Engineer: The target is a WGR domain-containing protein from Rhodospirillales: MQSELRVRLEAVDASRNVHRGYLVQAGRDLFGSWTVQVRYGRIGSPHGAVLNVYAGSEERARRAVMSALRKRMSSPKRIGVPYVVVEAVLPPGDGADAWLPEGMARP

The starting design is a 73-residue minibinder: ERIVTLELNGFATLEYAEGQPPGDMAEVLDVIENQVGPRVADFVEEQREVLKREGPEAVAEHLVEYFAKLRNQ

Predicted starting complex, target first:
Amino acid sequence: MQSELRVRLEAVDASRNVHRGYLVQAGRDLFGSWTVQVRYGRIGSPHGAVLNVYAGSEERARRAVMSALRKRMSSPKRIGVPYVVVEAVLPPGDGADAWLPEGMARP
Amino acid sequence: ERIVTLELNGFATLEYAEGQPPGDMAEVLDVIENQVGPRVADFVEEQREVLKREGPEAVAEHLVEYFAKLRNQ
Repeated sequence: MQSELRVRLEAVDASRNVHRGYLVQAGRDLFGSWTVQVRYGRIGSPHGAVLNVYAGSEERARRAVMSALRKRMSSPKRIGVPYVVVEAVLPPGDGADAWLPEGMARP
Repeated sequence: ERIVTLELNGFATLEYAEGQPPGDMAEVLDVIENQVGPRVADFVEEQREVLKREGPEAVAEHLVEYFAKLRNQ
């Protein structure tokens, strides 16, 4: 299934051995129903975790993406290493800004 | 490599490599609460404490058990 939104964030501090990656993807399945996928794990590792959220509608998918991104952007990690956006591909057309929290830096 | 898949009663699935549950299980709990709504809020808050005390595998087991019970409604 091909994603229509892709936002990648990273939190890196090599001196503390912090190499965290976070990838949010959203898109429609074969029936037009929206799914949001969140992948997280150590950068450079082929392993990690994948959470698939069956949102159904575009509005619910947008809310799930917004929530995931806000949590990463507005809450400092316990280890004091902030996430930064390293990739952002948004759906084409009107309303692309509605997928991202206000004030999110784009690469 | 063996992938563990947890079914969350039609709301979501969680996939991870066997023996390597997500390090950011708190985010998983936040997403579940946001998508399912207030009826799981007490359960999710309880699991945040379980995460601190017992780690992410215990939380994963509790998620499966909790949502399996909801499936029987």

How does it sit?

Analyst: Its second strand pairs with a target strand, with backbone hydrogen bonds from binder F11, T13 and E15 to target Y54, N52 and V50. Its first helix lies alongside, setting V28 and V31 against target L51, while binder D24 and D30 form salt bridges with target R72 and K71. All structures and binding outcomes here are predictions, with no experimental measurements behind them.

Engineer: Binder L14 rests on target L51, and E15 pairs with target V50. L to M at position 14 with E to Y at position 15: good idea or bad idea for binding?

Analyst: Bad idea; predicted binding drops sharply. No reliable pose emerges. The strand pairing may be disturbed, but neither mutation can be blamed alone.

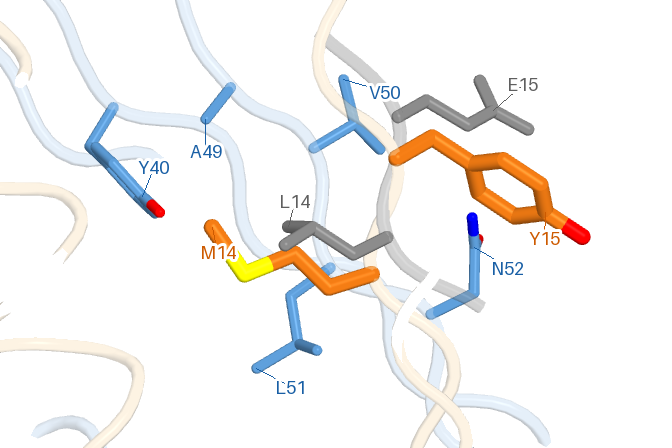
L to M at position 14 and E to Y at position 15 near target V50 and L51, with old side chains gray, new ones orange and target residues blue. Throughout, dashed lines are the polar contacts of just the one model drawn; only those that persist from model to model count as bonds in the text.

Engineer: Binder E1 lies against target H47 and hydrogen-bonds to it. Does E to D at position 1 reduce binding?

Analyst: No, predicted binding holds. The shorter aspartate only grazes that histidine, suggesting the contact matters little. The starting design remains the incumbent.

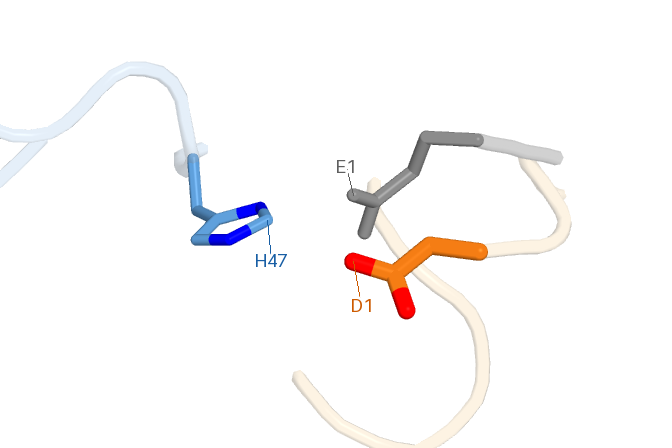
E to D at position 1, beside target H47.

Engineer: Binder Y16 touches target A49, Q20 grazes target H47, D30 pairs with target K71, and Q35 meets target V53. If I introduce Y to K at position 16, Q to I at position 20, D to E at position 30 and Q to E at position 35, does binding go down?

Analyst: Yes, it is predicted to drop steeply. This candidate has no dependable pose, so contacts cannot reveal which mutation hurts.

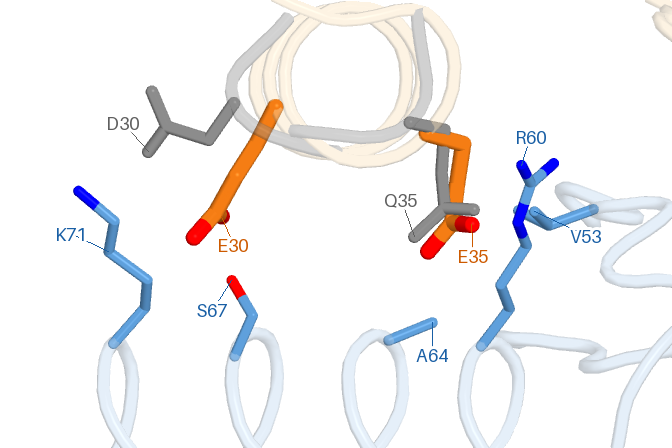
D to E at position 30 and Q to E at position 35, overlaid on the earlier pose near target V53 and K71.

Engineer: Binder A12 skims target L51 through Y54, and E15 pairs with target V50. A to R at position 12 with E to A at position 15: good idea or bad?

Analyst: Bad; modelled binding is far weaker, with no convincing placement. A long, charged arginine may fit poorly beside target L51 and V53, though its effect is not isolated.

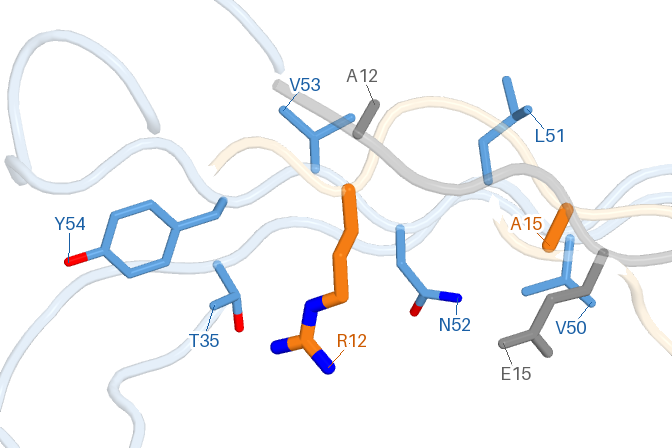
A to R at position 12 and E to A at position 15, along target V50 through Y54.

Engineer: Binder E15 and Y16 meet target V50 and A49. Does E to R at position 15 with Y to F at position 16 reduce binding?

Analyst: Yes, greatly, in the prediction. One mutation reverses a charge and the other removes a hydroxyl, but without a trustworthy pose the cause stays open.

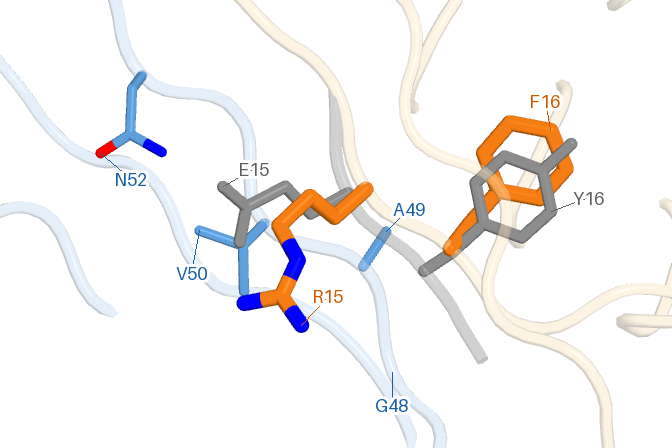
E to R at position 15 and Y to F at position 16, near target A49 and V50.

Engineer: Binder A12, E15 and Y16 line the target strand, and N34 hydrogen-bonds to target S67. If I introduce A to V at position 12, E to D at position 15, Y to K at position 16 and N to H at position 34, does binding go down?

Analyst: Yes, predicted binding falls a long way. The complex is too uncertain to interpret, and the starting design stays.

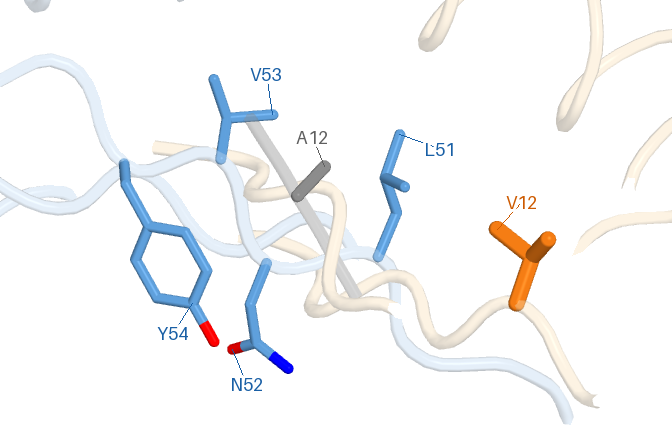
A to V at position 12, overlaid on the earlier pose near target L51 and V53.

Engineer: Binder T13 hydrogen-bonds to target N52 and leans on target Y54, while E15 pairs with target V50. T to S at position 13 with E to D at position 15: good idea or bad?

Analyst: Good; predicted affinity rises, and this becomes the incumbent. Both positions keep their backbone pairing, and S13 adds a hydrogen bond to target Y54. Binder E27 gains one to target Y40, while V28 loses its packing there. Unbranched serine may orient its hydroxyl more freely, but either mutation could be responsible.

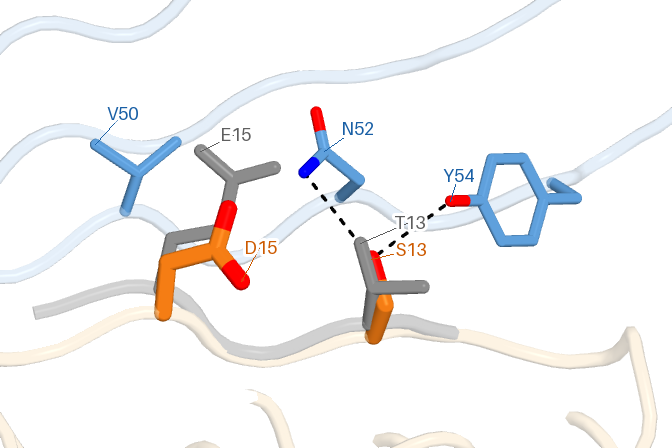
T to S at position 13 and E to D at position 15, opposite target V50, N52 and Y54.

Engineer: Binder N34 now just brushes target R60. Does N to K at position 34 reduce binding?

Analyst: Yes, computed binding is much weaker. The lysine hardly reaches target S67, and binder E27 loses its hydrogen bond to target Y40. A positive charge may be unwelcome near target R60 and K71.

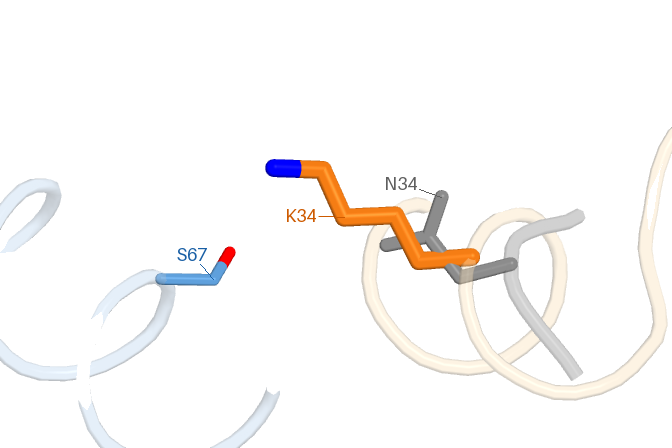
N to K at position 34, near target S67.

Engineer: Binder V28 rests on target L51. If I introduce V to N at position 28, does binding go down?

Analyst: No, predicted binding goes up substantially, making this the incumbent. N28 sits against target Y40 and hydrogen-bonds to it, which valine's side chain cannot do. The pose shifts: binder L14 reaches target Y40, F11 meets target V53, and D24 forms a salt bridge with target R20, while S13 keeps only its backbone pairing. A polar partner for the tyrosine probably favors this seating.

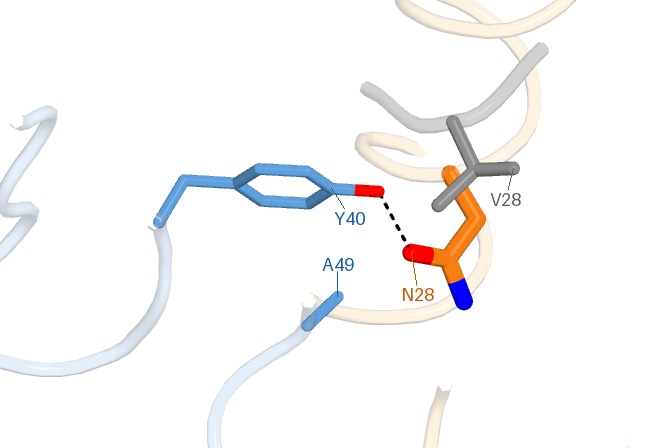
V to N at position 28 near target Y40 and A49, with the old binder overlaid on the new pose.

Engineer: Binder E27 now forms salt bridges with target R20 and R72 and lies against target Y40. E to A at position 27: good idea or bad?

Analyst: Bad; expected affinity drops heavily. Alanine touches target K71 but cannot bridge the arginines. The pose shifts, undoing the contacts that binder F11, L14 and D24 have just gained. The glutamate likely anchors that arrangement.

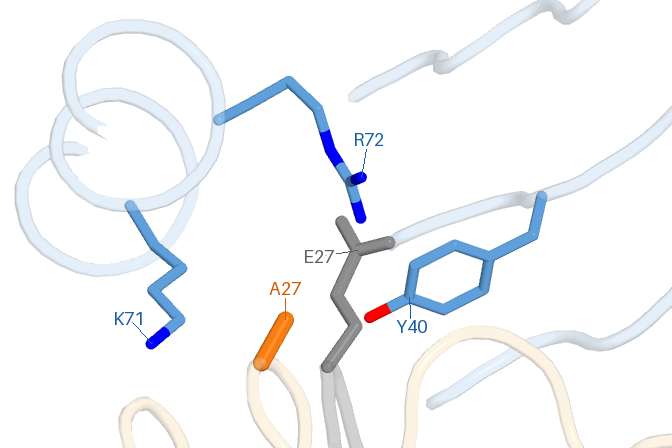
E to A at position 27 near target Y40, K71 and R72, with the old binder overlaid on the new pose.

Engineer: Binder I3 has no steady contact, F11 and A12 touch target V53, and F11 and D15 pair with the target's backbone. Does combining I to R at position 3, F to D at position 11, A to I at position 12 and D to E at position 15 reduce binding?

Analyst: No, it increases predicted binding, and all four carry forward. R3 hydrogen-bonds to the backbone of target G48, D11 forms a salt bridge with target R60, and I12 covers target L51 and V53. The strand pairing persists. Better charge matching and fuller hydrophobic packing could both help, though their shares are unknown.

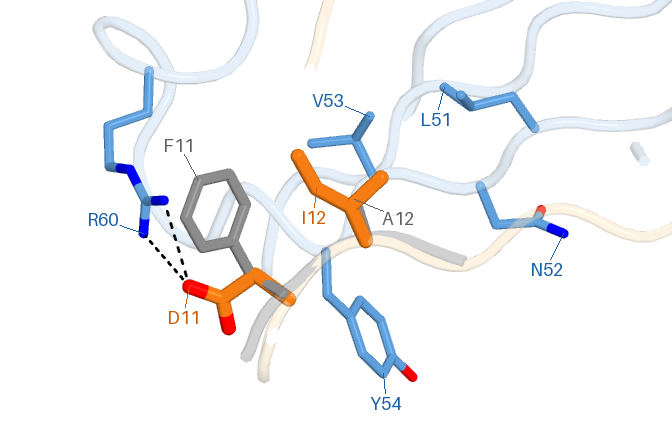
F to D at position 11 and A to I at position 12, near target L51, V53 and R60.

Engineer: Binder E1 contacts target H47, and E27 bridges target R20 and R72. If I introduce E to M at position 1 and E to K at position 27, does binding go down?

Analyst: Yes, modelled binding plunges, leaving no credible pose. Repulsion between lysine and the arginines is plausible and fits the alanine result, although position 1 changes too.

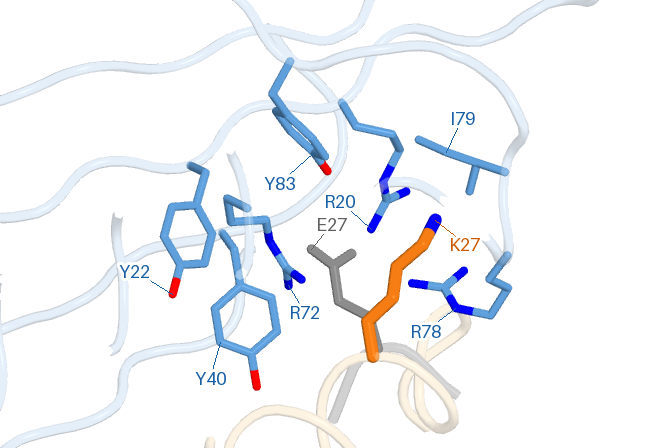
E to K at position 27, overlaid on the earlier pose near target R20, Y40 and R72.

Engineer: Binder L14 touches target Y40 and L51, while binder E15, D24 and N28 bond to target V50, R20 and Y40. L to M at position 14, E to F at position 15, D to E at position 24 and N to S at position 28: good idea or bad?

Analyst: Bad; predicted binding is far poorer, and the placement is uncertain. Altered side-chain reach may spoil the fit around target R20 and Y40, but that is conjecture.

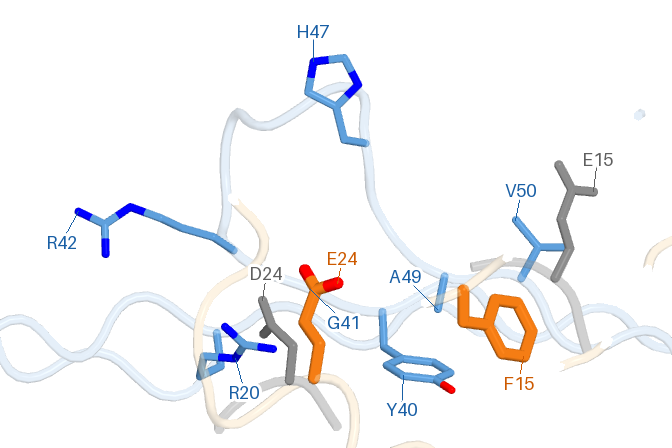
E to F at position 15 and D to E at position 24, overlaid on the earlier pose near target R20 and V50.

Engineer: Binder L14 and E15 keep those contacts in the incumbent, while Y16 and G23 skim target A49 and R78. Does combining L to W at position 14, E to V at position 15, Y to W at position 16 and G to I at position 23 reduce binding?

Analyst: Yes, the computed loss is large. V15 stays paired, W16 rests on target A49, and I23 meets target Y40 and G41. However, W14 touches target L51 without retaining Y40, and binder I12 loses target L51. The added bulk may disrupt a close fit.

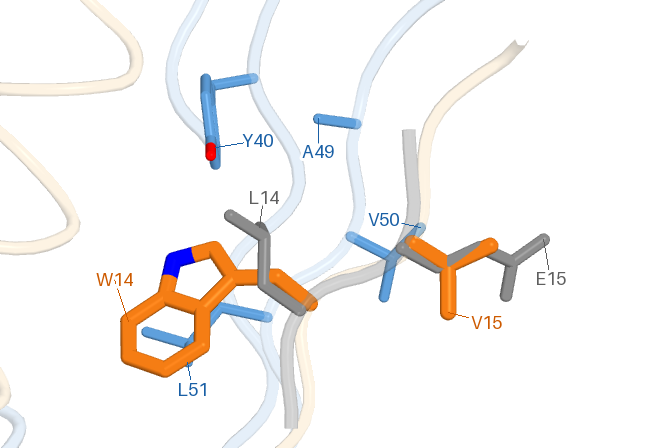
L to W at position 14 and E to V at position 15, near target Y40, V50 and L51.

Engineer: Binder S13 pairs with target N52, G23 grazes target R78, and N28 and N34 hydrogen-bond to target Y40 and S67. If I introduce S to N at position 13, G to A at position 23, N to Y at position 28 and N to F at position 34, does binding go down?

Analyst: Yes, predicted binding drops markedly. N13 adds hydrogen bonds to target N52 and Y54, and Y28 bonds to the backbone of target Y40 and A49. But A23 has no steady contact, F34 gives up the hydrogen bonds to target S67, and binder D11 loses target R60. The losses may outweigh the gains, though contacts alone don't settle it.

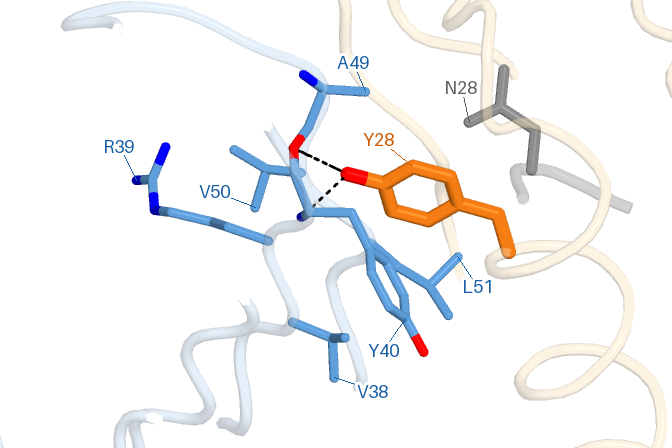
N to Y at position 28, near target Y40, A49 and L51.

Engineer: Besides bonding to target S67, binder N34 leans on target K71. N to H at position 34 alone: good idea or bad?

Analyst: Neither, really. Predicted binding holds steady, and the incumbent stays. Histidine keeps a hydrogen bond to target S67 and the contact with K71, which may explain the tolerance, even though binder E1 and D11 lose their bonds to target H47 and R60.

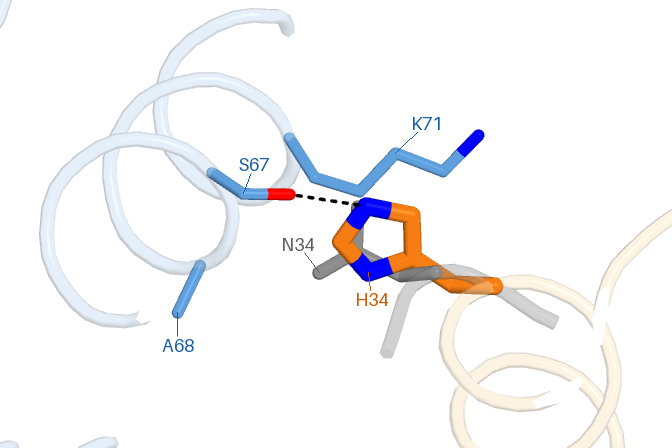
N to H at position 34, near target S67, A68 and K71.

Engineer: Which design is best overall?

Analyst: The one carrying I to R at position 3, F to D at position 11, A to I at position 12, T to S at position 13 and V to N at position 28, with position 15 back at glutamate. It is predicted to bind far better than the start, with a confidently modelled interface.

Its sequence is: ERRVTLELNGDISLEYAEGQPPGDMAENLDVIENQVGPRVADFVEEQREVLKREGPEAVAEHLVEYFAKLRNQ

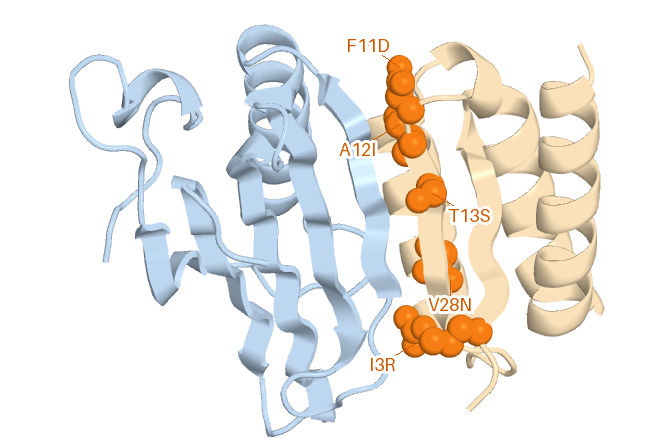
The final complex, with the target pale blue, the binder pale orange and side chains that differ from the start as orange spheres.

Engineer: What does this target want from a binder?

Analyst: The predictions favor a strand whose positions 11, 13 and 15 pair with target Y54, N52 and V50, and moderately sized hydrophobic residues at binder positions 12, 14 and 31 over target Y40, L51 and V53. The clearest evidence is on the binder's helix: glutamate at 27 for target R20 and R72, and asparagine at 28 for target Y40. Position 34 suits asparagine or histidine, hydrogen-bonding to target S67. Binder R3, D11, I12 and S13 have support only in combination, and the bonds to target H47 and R60 look dispensable.

They disfavor removing the charge at 27 or putting lysine at 34 and, less certainly, crowding the strand with bulky or positive side chains. Extra contacts alone do not ensure better predicted binding.